# A helical minibinder for a Rosistilla Hpt domain

The binder covers a mostly helical surface on an Hpt domain protein from Rosistilla. Small and hydrophobic target residues form a patch beside a tyrosine, with glutamates, an arginine and a histidine-bearing loop nearby. The binder, an 81-residue miniprotein, meets this surface with its first two helices.

Target sequence: MSELPKDDKPWIDRLGECTGNHHESMVAVAEGLVMELPDVSQRLRVAIAGGTPKEIERYGHTLKSCLKYVSSGDEVALAEEIERCGRESRVSDAVALYDQLQPTVQAWQDRVQQWLDRQ

Starting binder: SSERQREALKKIVRVIIRFLAEEDLENAPEIIRALLEFVVLMTDGDIEELVERLADELREESEDEELAERAIEELREIASQ

The structures and binding outcomes described here are all computed rather than measured. Each step mutates the parent sequence, meaning the best binder so far, and is compared with it. Mutations are always in the binder and carry forward only when the prediction improves.

## 1. Ser62Ala

Ser62Ala is predicted to improve binding and joins the parent sequence. Neither serine nor alanine at this loop position makes a lasting contact with the target, so the contacts do not explain the gain.

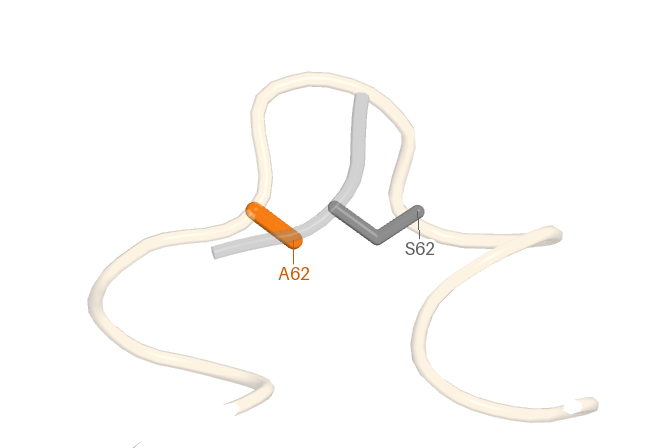
Ser62Ala, with the old side chain gray and the new one orange; target residues, blue in these close-ups, are too distant to appear. In every panel, a dashed line is a polar contact in that particular model; only those that persist from model to model count as bonds in the text.

## 2. Arg4Ser

With Arg4Ser, the modelled interface deteriorates. The long arginine side chain in helix 1 rests against target Met35, whereas serine only grazes it. Lost packing may contribute to the decline.

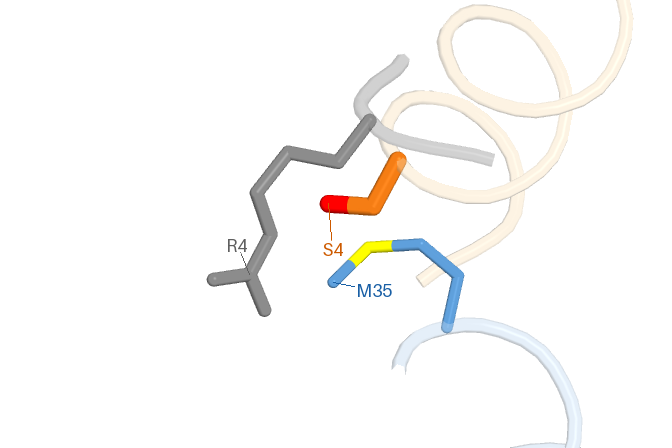
Arg4Ser beside target Met35.

## 3. Ser1Arg, Lys11Tyr and Phe19Arg

The variant combining Ser1Arg, Lys11Tyr and Phe19Arg is far less likely to bind, by the model, and has no reliable placement. Ser1 has no stable target contact to lose. In helix 1, however, tyrosine cannot reproduce Lys11's salt bridge to target Glu31, and arginine puts a charge where Phe19 lies against target His22. Their separate effects are unknown.

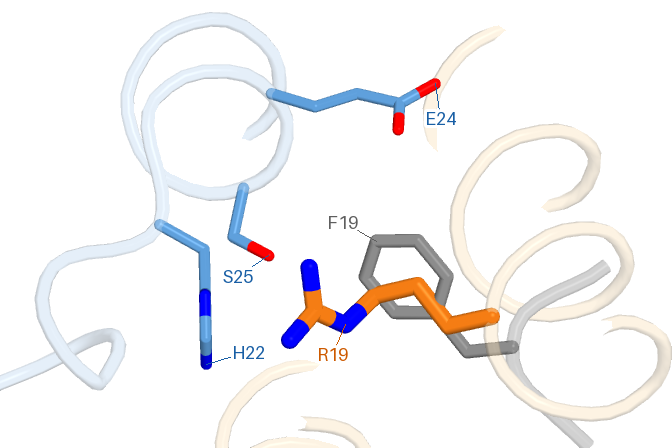
Phe19Arg with target His22, Glu24 and Ser25.

## 4. Val15Phe, Arg18Pro and Phe38Trp

Together, Val15Phe, Arg18Pro and Phe38Trp are predicted to impair binding severely, leaving the binder's position uncertain. In the parent sequence, Val15 touches target Glu24 and Arg18 forms a salt bridge with it, while Phe38 in helix 2 nestles among target Val29, Gly32, Leu33 and Tyr69. The larger rings could crowd these sites, and proline both removes a charge and tends to break helices.

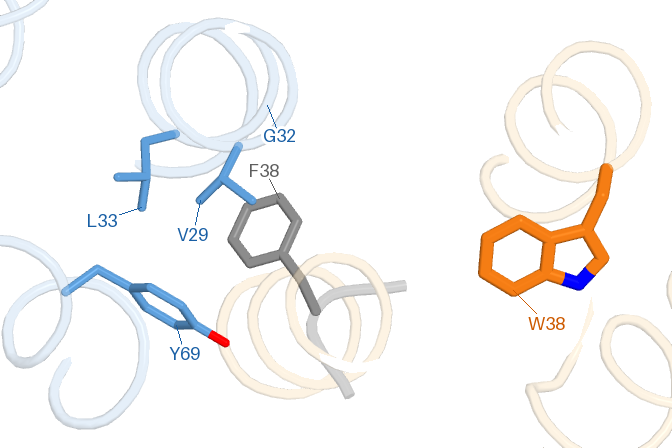
Phe38Trp, laid onto the parent's pose, with target Val29, Gly32, Leu33 and Tyr69.

## 5. Val15Tyr, Ile31Thr and Asp44Glu

The modelled interface deteriorates sharply with Val15Tyr, Ile31Thr and Asp44Glu. Tyrosine loses valine's contact with target Glu24. In helix 2, Ile31 lies against target Gly20 and His22, but the smaller, more polar threonine touches target Thr19 instead. Glu44 preserves the loop's salt bridge to target Arg58, which makes the two packing changes likelier causes.

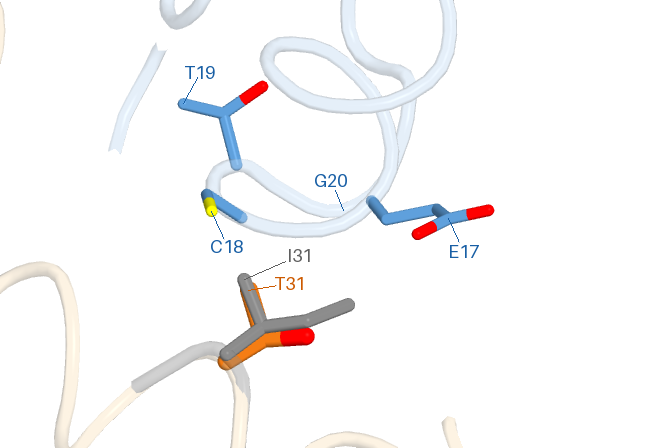
Ile31Thr with target Glu17, Cys18, Thr19 and Gly20, the old binder laid onto the new pose.

## 6. Glu37Arg

Glu37Arg makes the binder much less likely to bind, by the model, and no dependable pose emerges. Glu37 in helix 2 only brushes target Tyr69, too little contact to explain the result. Reversing the charge may upset local electrostatics or the binder's own fold.

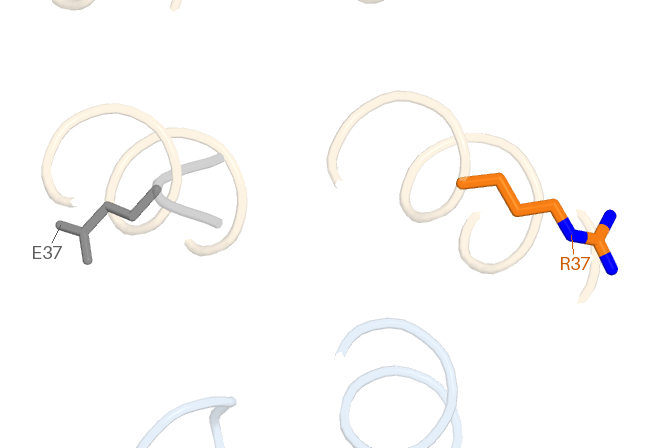
Glu37Arg, laid onto the parent's pose, with no target residue near enough to draw.

## 7. Arg4Gln, Val15Ile and Asp44Gly

Arg4Gln, Val15Ile and Asp44Gly leave predicted binding about the same and are not carried forward. Glutamine still lies against target Met35, and isoleucine against target Glu24. Glycine gives up the salt bridge to target Arg58, and binder Ala34 loses contact with target Thr19. Those interactions appear dispensable here, though gains and losses could be cancelling.

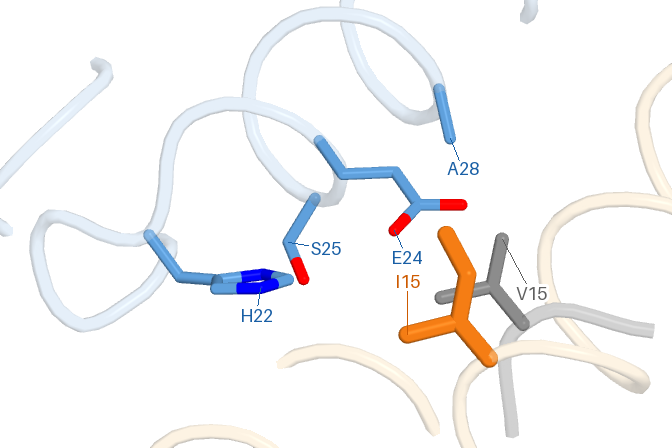
Val15Ile with target His22, Glu24, Ser25 and Ala28.

## 8. Leu25Pro

Leu25Pro is predicted to impair binding greatly, and the binder cannot be placed with confidence. This loop leucine makes only glancing contact with target His22. Proline restricts the backbone, so it may distort the turn between the two binding helices.

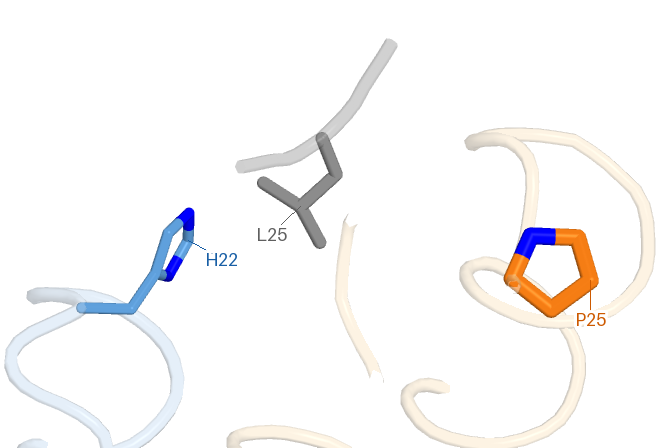
Leu25Pro, laid onto the parent's pose, near target His22.

## 9. Lys11Asn

The Lys11Asn variant is less likely to bind, by the model. The salt bridge to target Glu31 becomes a hydrogen bond, and binder Ala34 loses contact with target Thr19. A long, positive side chain probably suits this glutamate better than a short, neutral amide.

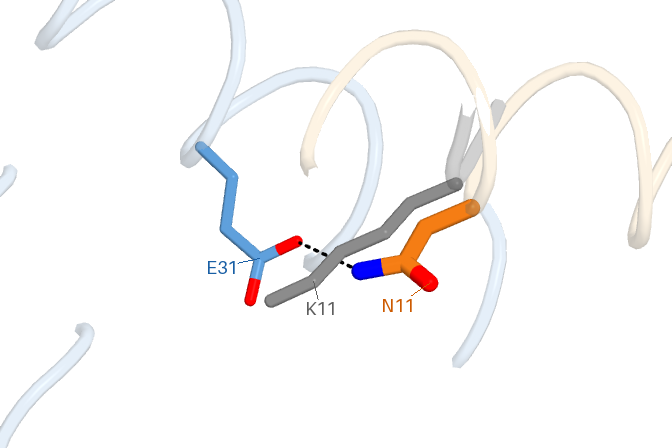
Lys11Asn beside target Glu31.

## 10. Gln5Lys, Arg18His and Phe19His

With Gln5Lys, Arg18His and Phe19His in helix 1, the modelled interface deteriorates. Lysine turns Gln5's hydrogen bond with target Glu36 into a salt bridge, but His18 loses the salt bridge to target Glu24. His19 trades packing against target His22 for a hydrogen bond to the backbone of target Thr19. Binder Val15 and Ala34 also lose their contacts with target Glu24 and Thr19, respectively. The new polar interactions apparently fail to offset these losses.

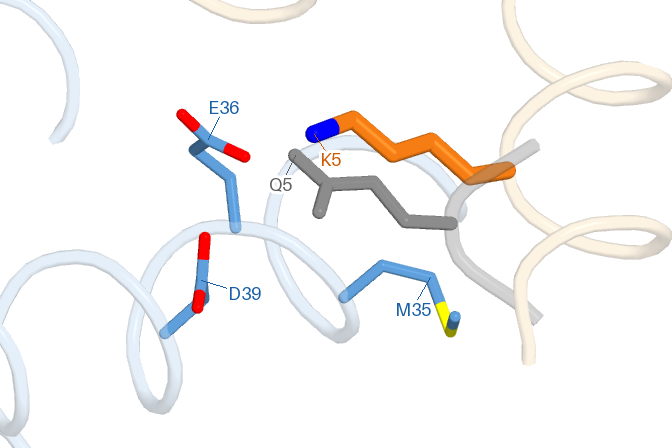
Gln5Lys with target Met35, Glu36 and Asp39.

## 11. Val15Leu, Leu35Ile and Leu41Ile

Val15Leu, Leu35Ile and Leu41Ile are predicted to impair binding heavily, with no convincing pose. In the parent sequence, Val15 meets target Glu24, Leu35 meets target Ser25, and Leu41 fits against target Thr62, Ser65 and Cys66. All three stay hydrophobic, which suggests that shape matters. Isoleucine branches nearer the backbone than leucine and may fit poorly in helix 2, but no mutation is isolated.

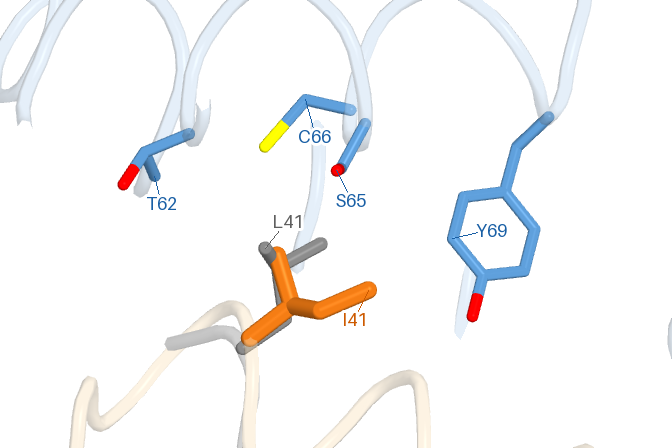
Leu41Ile with target Thr62, Ser65, Cys66 and Tyr69.

## 12. Arg4Glu

Under Arg4Glu, the modelled interface deteriorates markedly. Glutamate still rests against target Met35, although binder Ala34 loses contact with target Thr19. Repulsion from the target's nearby Glu36 and Asp39 is a possible cause.

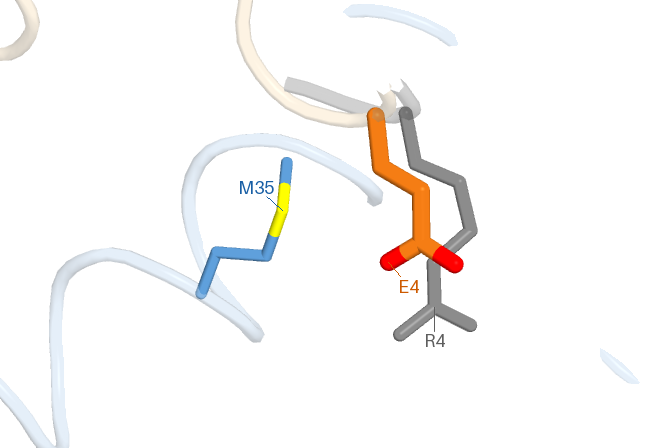
Arg4Glu beside target Met35, the old binder laid onto the new pose.

## 13. Leu35Lys

By the model, the Leu35Lys variant is far less likely to bind, and its placement is unreliable. Leu35 in helix 2 sits against target Ser25. Lysine probably brings a charge into a sheltered site with no partner to balance it.

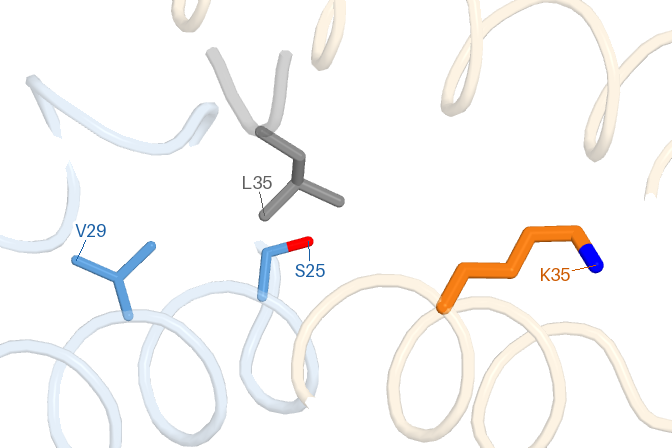
Leu35Lys, laid onto the parent's pose, with target Ser25 and Val29.

## 14. Gln5Val, Ile31Val and Leu41Glu

Combining Gln5Val, Ile31Val and Leu41Glu is predicted to impair binding drastically and yields no trustworthy pose. Valine cannot make Gln5's hydrogen bond to target Glu36, and it shortens Ile31's reach toward target Gly20 and His22. Glutamate places a charge where Leu41 meets target Thr62, Ser65 and Cys66. Burying that charge could be costly, although all three may contribute.

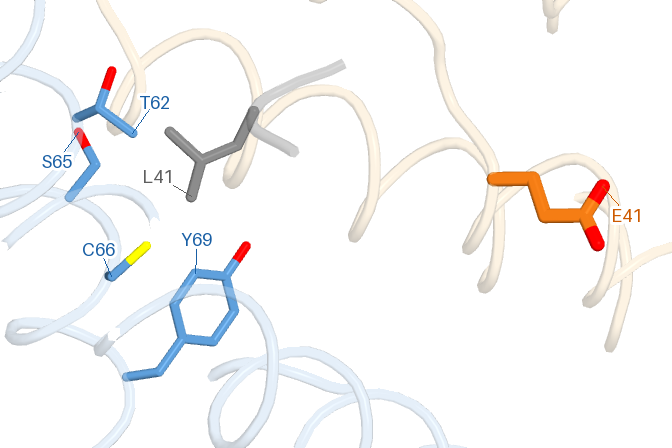
Leu41Glu, laid onto the parent's pose, with target Thr62, Ser65, Cys66 and Tyr69.

## 15. Ile12Met, Arg18Val and Ala34Leu

The modelled interface deteriorates greatly with Ile12Met, Arg18Val and Ala34Leu, and the binder adopts a different pose. Position 12 in helix 1 loses contact with target Ala28, as does position 34 in helix 2 with target Thr19. Val18 lies against target Glu36, far from arginine's salt-bridge partner, target Glu24. Altered packing and the missing charge may jointly disfavor the original arrangement.

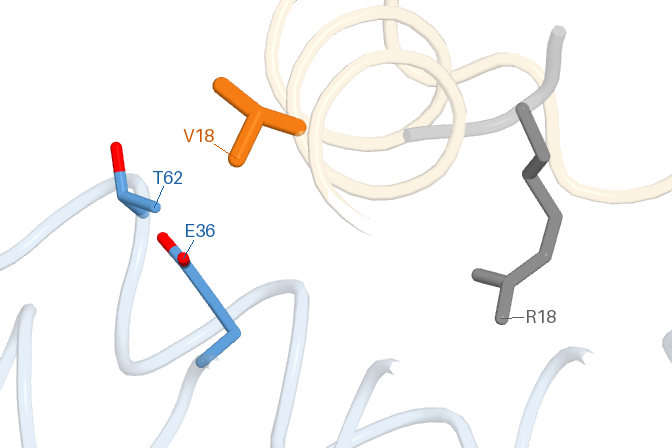
Arg18Val with target Glu36 and Thr62, the old binder laid onto the new pose.

## 16. Arg4Ile

Arg4Ile leaves the binder much less likely to bind, by the model. Isoleucine keeps the contact with target Met35, and binder Ser1 gains a backbone hydrogen bond to target Asp39. However, binder Ile12 parts from target Ala28, and binder Leu41 from target Thr62 and Cys66. The branched side chain may shift the binder, so touching Met35 appears insufficient in itself.

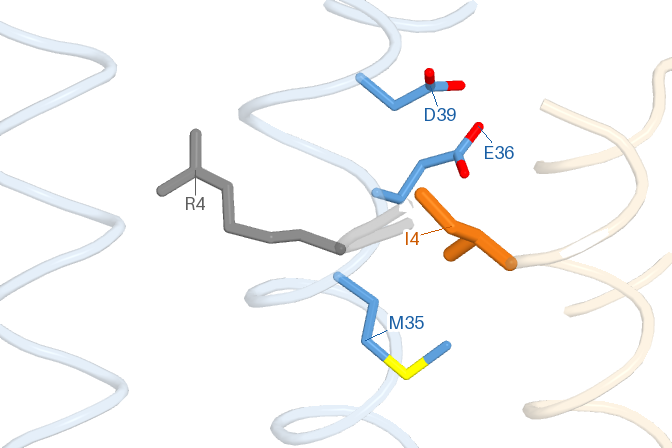
Arg4Ile with target Met35, Glu36 and Asp39, the old binder laid onto the new pose.

## 17. Arg4Ser, Phe19Leu and Glu57Ala

Together, Arg4Ser, Phe19Leu and Glu57Ala are predicted to improve binding greatly, and all three join the parent sequence. Serine again only grazes target Met35, leucine maintains the packing against target His22, and position 57 in helix 3 has no lasting target contact before or after. Binder Asn27 gains a hydrogen bond to the backbone of target Gly20, while binder Ala34 leaves target Thr19.

Since Arg4Ser alone is unfavorable, the gain presumably involves one or both of the other mutations. The smaller leucine may let the binder's loop settle against the target, but no variant isolates this effect.

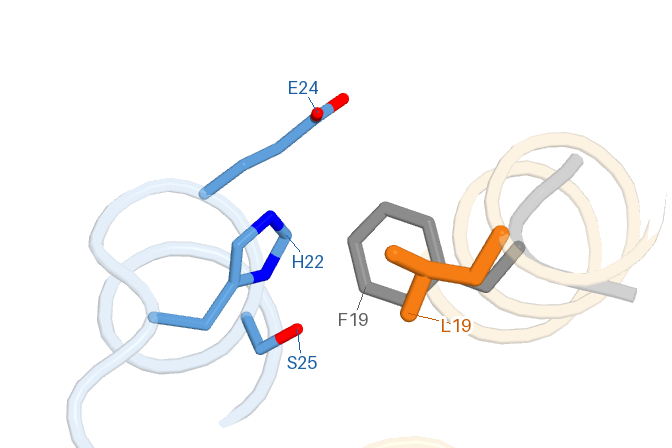
Phe19Leu with target His22, Glu24 and Ser25.

## The resulting design

The best design carries Arg4Ser, Phe19Leu, Glu57Ala and Ser62Ala. It is far more likely to bind than the starting binder, by the model, and its interface is predicted with confidence.

Final binder: SSESQREALKKIVRVIIRLLAEEDLENAPEIIRALLEFVVLMTDGDIEELVERLADALREEAEDEELAERAIEELREIASQ

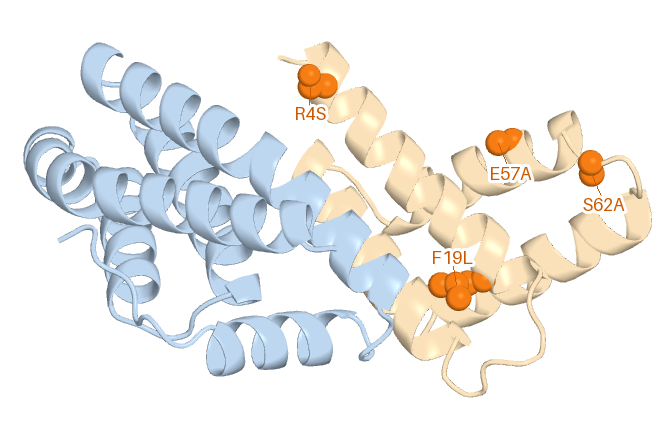
The final complex, with the target pale blue, the binder pale orange and the side chains that differ from the start as orange spheres.

## What the predictions favor

The predictions favor a closely fitted hydrophobic face on helix 2. Binder Phe38 sits among target Val29, Gly32, Leu33 and Tyr69, with binder Met42 also covering Gly32. Binder Leu41 meets target Thr62, Ser65 and Cys66, and binder Leu35 meets target Ser25. Medium-sized aliphatic side chains complete the packing: binder Leu19 and Ile31 against the target's His22 loop, Ile12 against target Ala28, and valine or perhaps isoleucine at 15 against target Glu24.

The target's glutamates favor positive or polar partners: binder Lys11 for Glu31, Arg18 for Glu24 and Gln5 for Glu36. Single-mutation support is available only for Lys11. Binder Asn27 adds a hydrogen bond to the backbone of target Gly20, while binder Asp44's salt bridge to target Arg58 appears optional.

The clearest changes to avoid in the binder are glutamate or isoleucine at 4, asparagine at 11, proline at 25, lysine at 35 and arginine at 37. Aromatic rings at 15 and substitutions at 38 or 41 also fare poorly in the predictions, though only in combination with other mutations.